# A minibinder for 4-carboxymuconolactone decarboxylase

An arginine stands out from a helix of 4-carboxymuconolactone decarboxylase from Alphaproteobacteria, in a stretch where charged side chains alternate with small polar and aliphatic ones. In the starting design, a 94-residue minibinder, it lay against aspartates from the binder's third helix and C-terminal tail, while the second helix covered the neighbouring surface.

Target sequence: MDDKDRYDAGMKVRRGVLGDAHVDRSLTKISDFNGDFQNFITRYAWGEVWTDTTLDRKTRSCMVLSTMIALNRIDEFKLHVKAAFNNGLTKDDIRAVIKQAAVYCGVPAGNSATHWAEEVFAQMEKDGHKF

Starting binder sequence: GKREIRRQIRRLTRRAARLAKRLAELGGLPEPKENTVTHLAFFLQTAWDYKMNNGSSEEYDRLFEEYLQTMKRVVRLLDELNGVDPDDDDGTKV

Folding the sequences together gives this model.
């Protein structure tokens, strides 16, 4: 797969996972400093890793949620709670991921993730999403 | 209201499409496949790659900046139309 094909496949998956509106906003933030890193992310995070069907998008989404809980990355966790619905997860799936992560990361991390997820759900309802 | 926002989006999207065509001509780049916001946003990266890798002219750089600012306005108006608070999702996270 050449660099153009990898970029195109990566952009397609990135939009499918994070949503067109999110990606369009990201692209308008391009600068001389960040543009090369954004190309790297699109080609190799999205185009190489997320396109590999060894793990499906639902599984990868669960892994990202758990990783963001473990690293205490609140903004990325919230982004991926919203993205999880593009990856085939339900609220029940997200609840199960939080419990699994709490077993290994501790109850305070799981409690915080629960509240962060509730904030995302509330905002999604305000935006017209039907669960 | 929402009708006026949609009208502004259409006007700015057409302006962005004209700018993209000019940039594609100057850089010898493939034009956006369509003049939708998504394809025009995708072209931002294409046009940026040319600018950084080919020693682009002052005219190209000026048009690129105008294109970038036009696309920022389109995205902000889309967020307003859809009731999205940009502080909740500014597009910078992965």
């Amino acid at each position: 797969m050449d660099d153009k094909d990898r970029y195109d496949a990566g952009m397609k998956v990135r939009r499918g996972v994070l949503g067109d509106a999110h990606v369009d906003r990201s692209l308008t933030k391009i600068s001389d400093f960040n543009g090369d890193f954004q190309n790297f992310i699109t080609r190799y995070a999205w185009g190489e890793v997320w396109t590999d069907t060894t793990l499906d998008r639902k599984t990868r989404s669960c892994m990202v949620l758990s990783t963001m809980i473990a690293l205490n990355r609140i903004d990325e966790f919230k982004l991926h709670v919203k993205a999880a619905f593009n990856n085939g997860l339900t609220k029940d799936d997200i609840r199960a991921v939080i419990k699994q992560a709490a077993v290994y990361c501790g109850v305070p991390a799981g409690n915080s993730a629960t509240h962060w997820a509730e904030e995302v759900f509330a905002q999604m309802e305000k935006d017209g999403h039907k669960f | 209201g929402k009708r006026e926002i949609r009208r502004q989006i259409r006007r700015l999207t057409r302006r962005a499409a004209r700018l993209a065509k000019r940039l594609a001509e100057l850089g010898g780049l493939p034009e956006p496949k369509e003049n939708t916001v998504t394809h025009l946003a995708f072209f931002l990266q294409t046009a940026w790659d040319y600018k950084m890798n080919n020693g682009s002219s002052e005219e190209y750089d000026r048009l690129f900046e105008e294109y970038l600012q036009t696309m920022k306005r389109v995205v902000r108006l889309l967020d307003e139309l859809n009731g999205v608070d940009p502080d909740d999702d500014d597009g910078t996270k992965v």

All structures and effects on binding described here are computed predictions, and none was measured. Each trial made one or more substitutions in the working design, meaning the best binder up to that point, and was compared with it.

## Trial 1: D79E

Relative to the working design, D79E weakened the predicted association with the target. Asp79, on the binder's third helix, had rested against the target's Arg25 and formed a salt bridge with it. Glutamate keeps the charge but carries it one methylene farther out, which may have spoiled the pairing. The variant could not be placed reliably on the target, so that explanation remained an inference. Aspartate stayed.

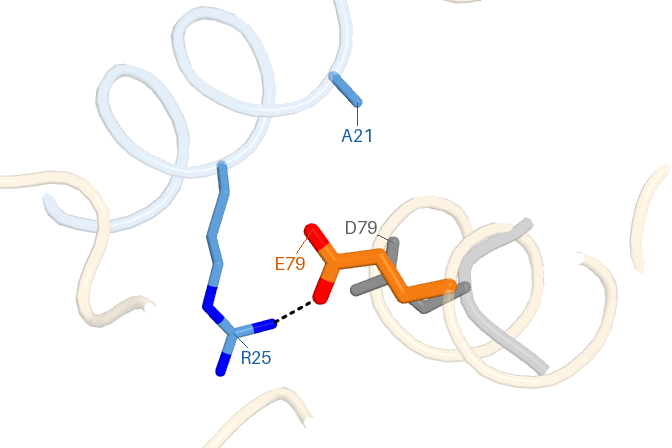
D79E beside the target's Ala21 and Arg25, with the old side chain in gray, the new one in orange and target residues in blue. Dashes in these pictures mark polar contacts in a single prediction; the text follows the consensus of the predictions, so the two can differ.

## Trial 2: L68R and D89E

Together, L68R and D89E seemed to leave predicted affinity intact. On the third helix, Arg68 lay against the target's Thr28 as leucine had, and added a hydrogen bond to its backbone. In the tail, Glu89 still touched the target's Arg25 but lost aspartate's salt bridge and backbone hydrogen bond there, along with its hold on His22. The binder's Lys72 also lost its hydrogen bond to Thr28, and its Ala41 left the target's Leu27. Gains and losses may have cancelled, and neither substitution was kept.

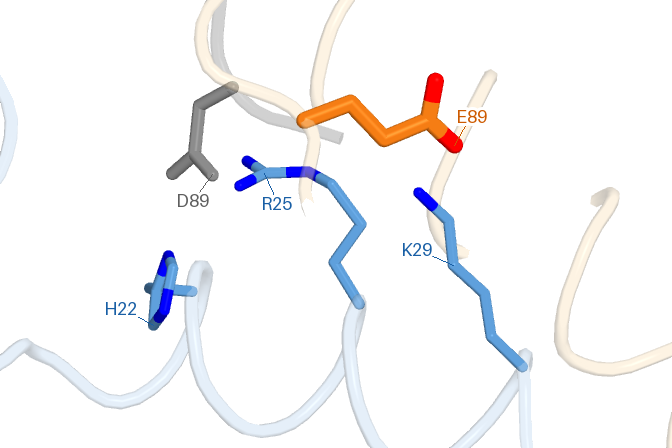
D89E with the target's His22, Arg25 and Lys29.

## Trial 3: D88S

If D88S were made, binding would be expected to stay about the same. The tail residue Asp88 only grazed the target's Gln123, whereas serine settled against it. Neither the lost charge nor the closer contact appeared to matter much at this margin of the interface, and the working design was unchanged.

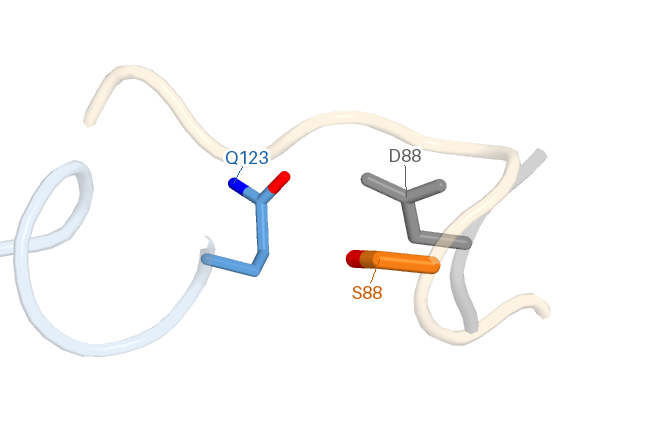
D88S near the target's Gln123.

## Trial 4: L68M

With L68M, the design was predicted to rank below the working design as a binder. Leucine and methionine both lay against the target's Thr28, so the contacts did not explain the decline. Branched leucine may fit there at less cost than flexible methionine. The flexible arginine of trial 2 had been tolerated, but it brought an extra hydrogen bond and a second substitution. Leu68 was retained.

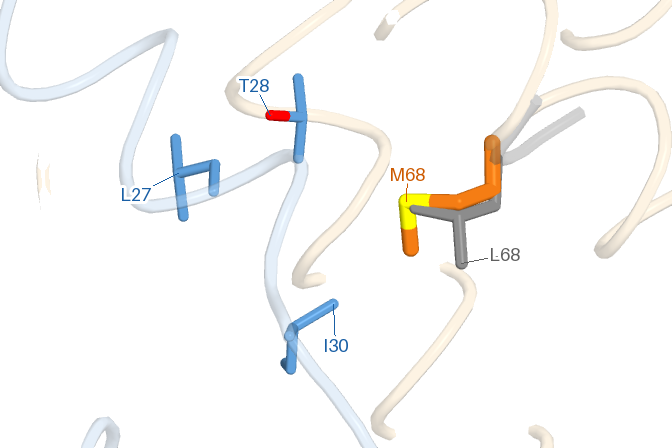
L68M with the target's Leu27, Thr28 and Ile30.

## Trial 5: A41H and V75D

The variant carrying A41H and V75D was predicted to bind far less tightly than the working design. Ala41, on the second helix, had fitted against the target's Asp24 and Leu27, and Val75, on the third, against Asp24, Arg25 and Thr28. No dependable arrangement of the new complex emerged. Histidine may have been too bulky, and aspartate would have brought a negative charge close to Asp24. Either could have been responsible, and both were discarded.

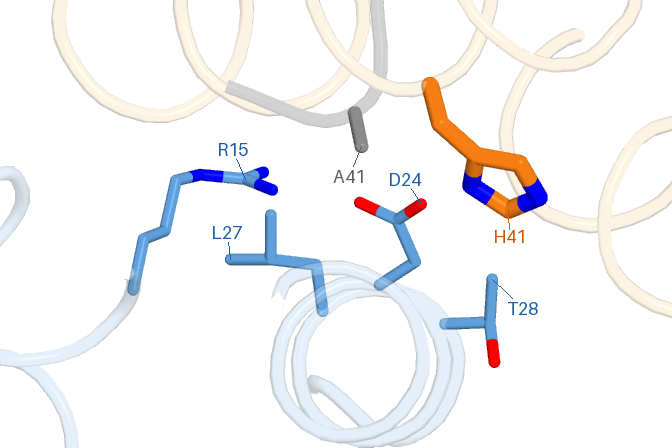
A41H with the target's Arg15, Asp24, Leu27 and Thr28.

## Trial 6: G83R

G83R weakened the modelled association relative to the working design. In the loop after the third helix, glycine and arginine alike merely brushed the target's Asp127, and no salt bridge formed. The contacts gave no reason for the loss, although glycine permits backbone angles that the turn into the tail may have needed. Gly83 remained.

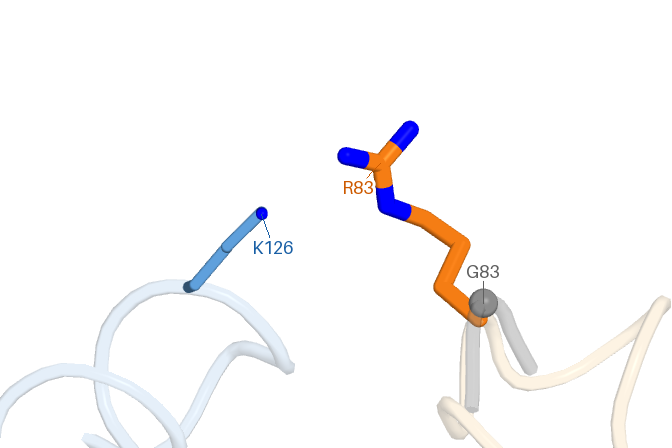
G83R near the target's Lys126.

## Trial 7: K51N

K51N appeared to diminish predicted affinity. Lys51, on the second helix, had formed a salt bridge with Asp32 in a loop of the target. Asparagine, shorter and uncharged, found no lasting partner. The loss of this ion pair was the likely cause, and lysine was kept.

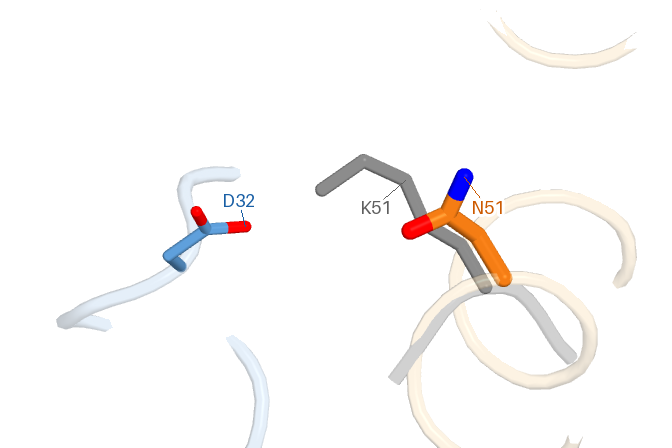
K51N opposite the target's Asp32.

## Trial 8: W48Y and D88T

If W48Y and D88T were made, binding would probably be compromised, according to the prediction. Trp48, on the second helix, had spread across the target's Ile30, Ser31, Asp32, Gly35 and Asp36, with hydrogen bonds to the Ser31 backbone and to Asp32. Tyrosine bonded to the backbone of both residues, but its smaller ring no longer reached Asp36. In the tail, Thr88 lost even aspartate's faint contact with the target's Gln123. Since serine had been tolerated at position 88, the ring was the likelier cause, though it was not tested alone. Neither change was adopted.

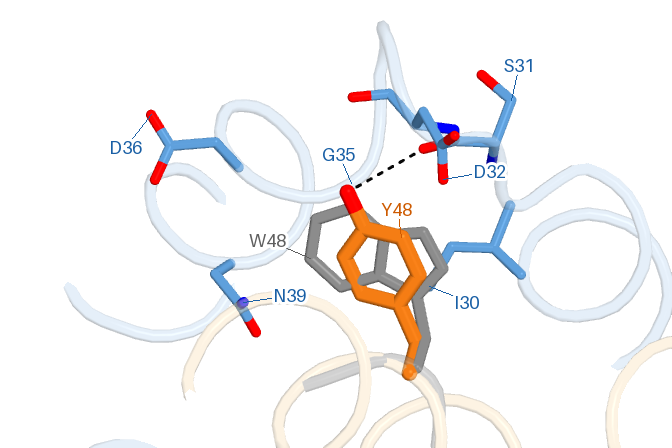
W48Y against the target's Ile30, Ser31, Asp32, Gly35, Asp36 and Asn39.

## Trial 9: T38S and D49N

With T38S and D49N, the binder ranked far above the working design in predicted binding. Both positions lie on the second helix. Thr38 had simply leaned on the target's Arg15, whereas Ser38 hydrogen-bonded to it through side chain and backbone, and also bonded to Asp24. Removing the methyl group may have freed the hydroxyl to meet these charged partners.

Asn49 kept aspartate's hydrogen bond to the target's Asn39 while shedding a negative charge, plausibly useful near the target's Asp36. The binder's Gln45 also gained a hydrogen bond to the backbone of the target's Gly35. The credit could not be divided, and both substitutions entered the working design.

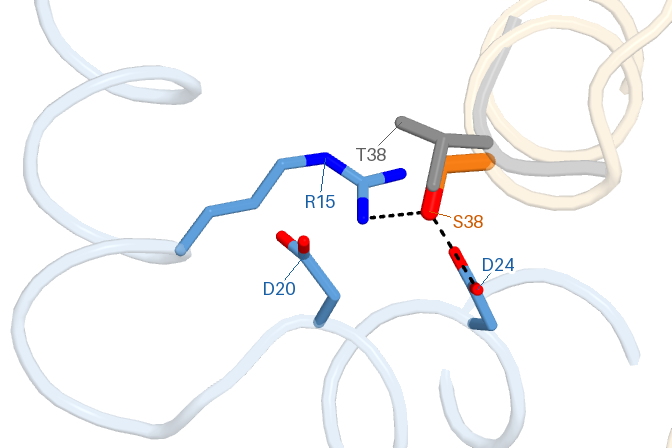
T38S with the target's Arg15, Asp20 and Asp24.

## Trial 10: A41V and K93M

The variant with A41V and K93M was expected to bind much less tightly than the working design. The binder's Val41 touched the target's Asp24 and Leu27, as alanine had. In the tail, Lys93 had lain against the target's Asp75 and Glu76, with a backbone hydrogen bond to His22; methionine moved to the target's Gln38 and Ile41.

Along the binder's second helix, Ser38 lost its bond to Asp24, Leu44 parted from Leu27, and Gln45 lost its bond to Gly35. This pattern suggested that valine had wedged the helix away, though methionine could not be cleared. Both were dropped.

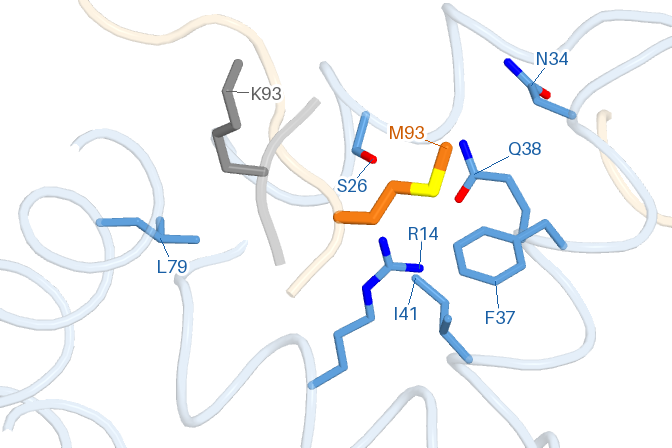
K93M among the target's Arg14, Phe37, Gln38 and Ile41.

## Trial 11: V37Y

Relative to the working design, V37Y greatly weakened the computed association. Val37, on the second helix, had scarcely reached the target's Asp24, and tyrosine pressed against it. Meanwhile the binder's Val75 lost contact with Asp24, Ser38 lost a hydrogen bond to Arg15, and Leu44 left Leu27. The large ring apparently gained its contact by displacing better-placed neighbours. Valine stayed.

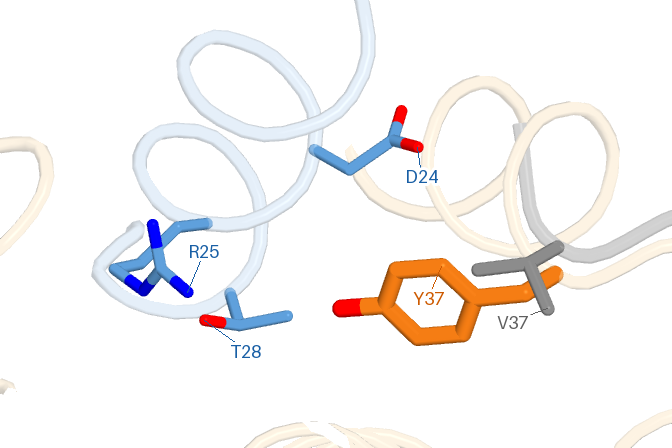
V37Y with the target's Asp24, Arg25 and Thr28.

## Trial 12: K93L

K93L seemed to enhance predicted affinity. Leucine left lysine's position by the target's His22, Asp75 and Glu76 and nestled against the target's Phe37, Gln38 and Ile41, with a backbone hydrogen bond to Arg14. The binder's Thr92 took up contact with Glu76.

Burying an aliphatic side chain against aromatic and aliphatic partners probably outweighed the losses, which were the contact of the binder's Leu44 with Leu27 and the backbone hydrogen bond of its Asp89 to Arg25. Methionine had approached the same patch in trial 10, but without engaging Phe37 and in company with A41V. K93L was carried forward.

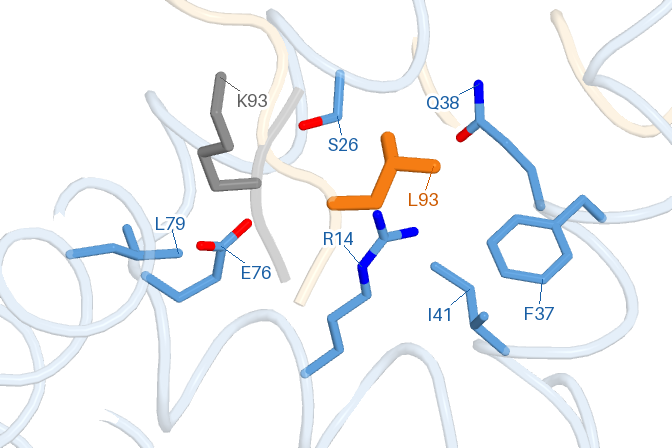
K93L among the target's Arg14, Phe37, Gln38 and Ile41.

## Trial 13: D90Q

If D90Q were made, predicted binding would be essentially untouched. The tail's Asp90 sat against the target's Asp75, bringing like charges together. Glutamine kept the contact and removed the repulsion, to no evident benefit, perhaps because water already screened the charges. Asp90 remained.

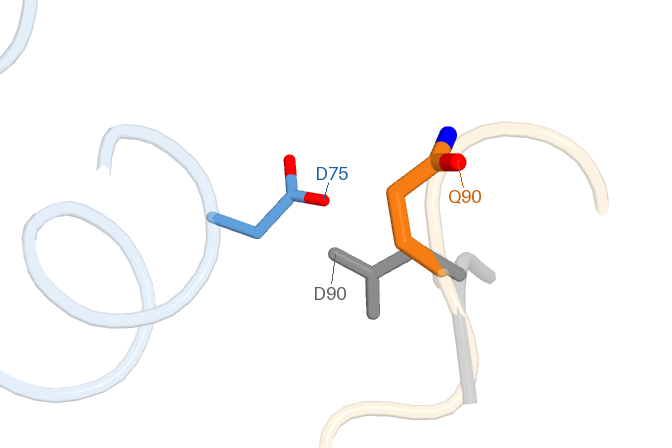
D90Q beside the target's Asp75.

## Trial 14: N49D and K72T

With N49D and K72T, the design fell far below the working design in predicted binding. The restored Asp49 still hydrogen-bonded to the target's Asn39. On the third helix, Lys72 had lain along the target's Thr28 and bonded to its backbone, which the short threonine could hardly reach. That lost grip was the visible change, but the returning charge at position 49 may also have contributed. Asn49 and Lys72 were retained.

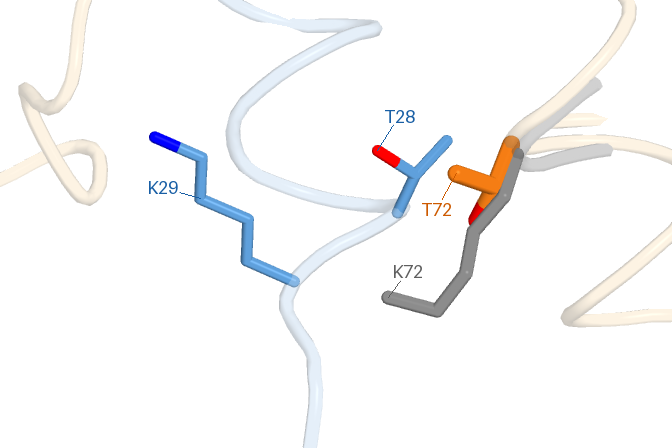
K72T near the target's Thr28 and Lys29.

## Trial 15: V37A and V75D

The variant combining V37A and V75D was predicted to bind far less tightly than the working design. No trustworthy placement on the target was found. The binder's Val37 had only skimmed the target's Asp24, whereas Val75 had covered Asp24, Arg25 and Thr28. V75D had now appeared in two severe declines with different companions, which pointed to the carboxylate without isolating it. Both valines stayed.

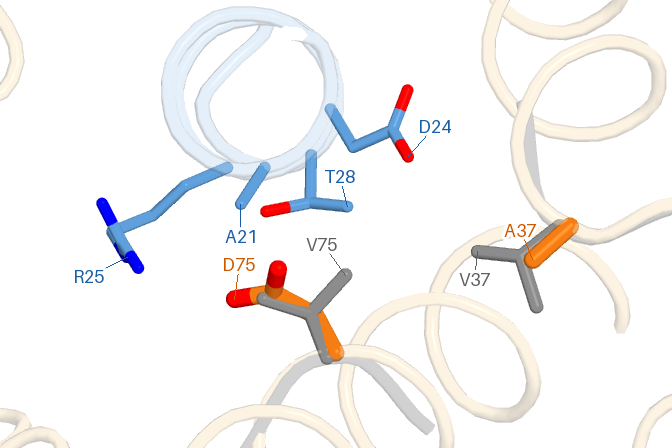
V75D and V37A with the target's Ala21, Asp24, Arg25 and Thr28.

## Trial 16: L93I

L93I did not appreciably alter the predicted association. Isoleucine kept the contacts with the target's Phe37 and Ile41, while losing Gln38 and the backbone hydrogen bond to Arg14. The hydrophobic contacts therefore seemed to be what mattered most at this tail position. Leucine was kept.

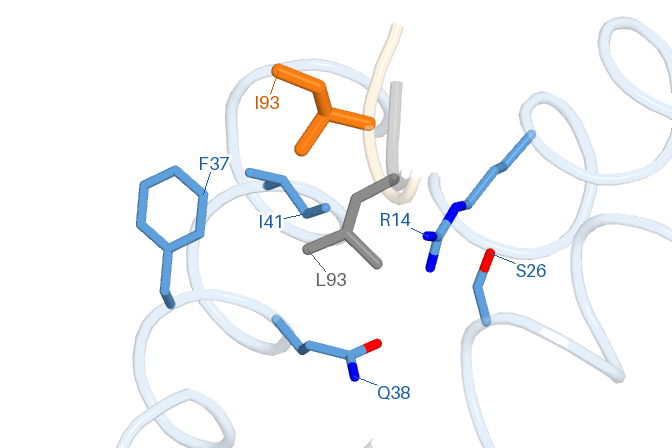
L93I among the target's Arg14, Phe37, Gln38 and Ile41.

## Trial 17: F42D and D61N

Together, F42D and D61N appeared to enhance predicted affinity. Phe42, on the second helix, had rested on the target's Tyr7 and Met11. Aspartate gave up that nonpolar contact for a salt bridge with the target's Arg15, and the binder's Leu44 regained Leu27. Position 61, on the third helix, had no persistent target contact in either form. The new ion pair was the more plausible source of the gain, though an indirect effect of Asn61 could not be excluded. Both joined the working design.

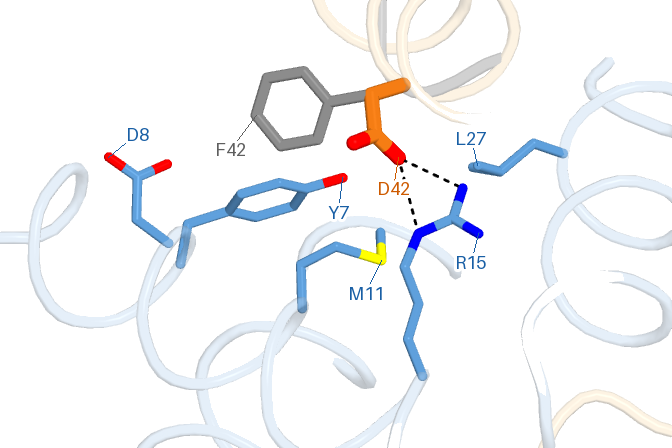
F42D with the target's Tyr7, Met11 and Arg15.

## Trial 18: S38L and K51E

If S38L and K51E were made, binding would be expected to suffer. The binder's Leu38 lay against the target's Arg15 and Asp20 and kept the backbone hydrogen bond to Arg15, but had no hydroxyl for serine's bonds to Arg15 and Asp24. Glu51 replaced a salt bridge with a like charge beside the target's Asp32. The binder's Trp48 also lost its bond to Asp32, and its Ala41 left Leu27. Either substitution could have contributed, and neither was kept.

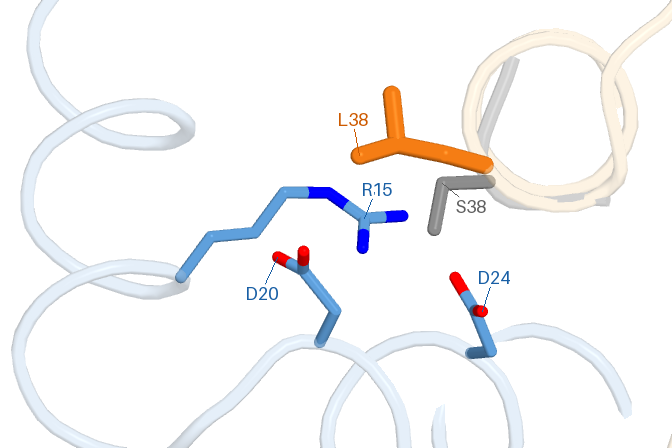
S38L with the target's Arg15, Asp20 and Asp24.

## The final design

The best design came from trial 17 and carried T38S, F42D, D49N, D61N and K93L. It was predicted to bind far better than the starting design, with a confidently modelled interface.

Final binder sequence: GKREIRRQIRRLTRRAARLAKRLAELGGLPEPKENTVSHLADFLQTAWNYKMNNGSSEEYNRLFEEYLQTMKRVVRLLDELNGVDPDDDDGTLV

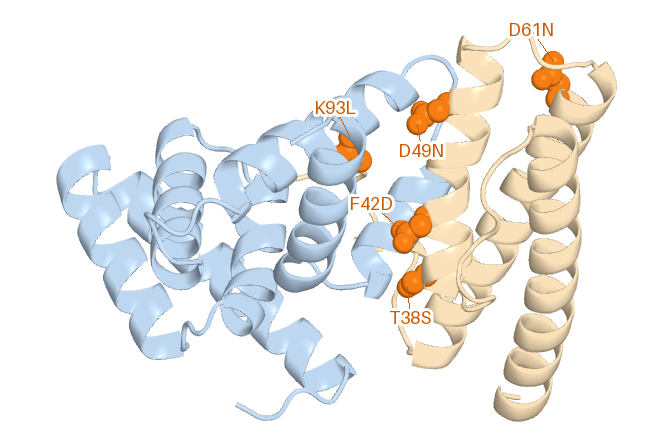
The final complex, with the target in pale blue, the binder in pale orange and the side chains that differ from the start as orange spheres.

## What the predictions favored

On the binder's second helix, the predictions favored Ser38 and Asp42 as polar partners for the target's Arg15, with the serine also reaching Asp24. They favored a small Ala41, with Leu44 beside it, against the target's Leu27. Farther along, the broad ring of Trp48 and the positive charge of Lys51 suited the target's Asp32 loop, and the amides of Gln45 and Asn49 met its Asn39. Apart from Lys51, these preferences rested on paired substitutions or on contacts alone.

On the third helix, Leu68, a long Lys72 and a nonpolar Val75 gathered around the target's Thr28, while the short carboxylate of Asp79 paired with Arg25. In the tail, a branched aliphatic residue at position 93 suited the target's Phe37 and Ile41, and positions 88 and 90 each tolerated a neutral polar replacement.

The predictions argued against added bulk at binder positions 37 and 41, methionine at 68, glutamate at 79 and arginine in place of Gly83. Variants with an acidic residue at 51 or 75, facing the target's aspartates, also fared poorly. Overall they favored side chains sized to their space and matched to the local charge, since an added contact could cost more than it brought.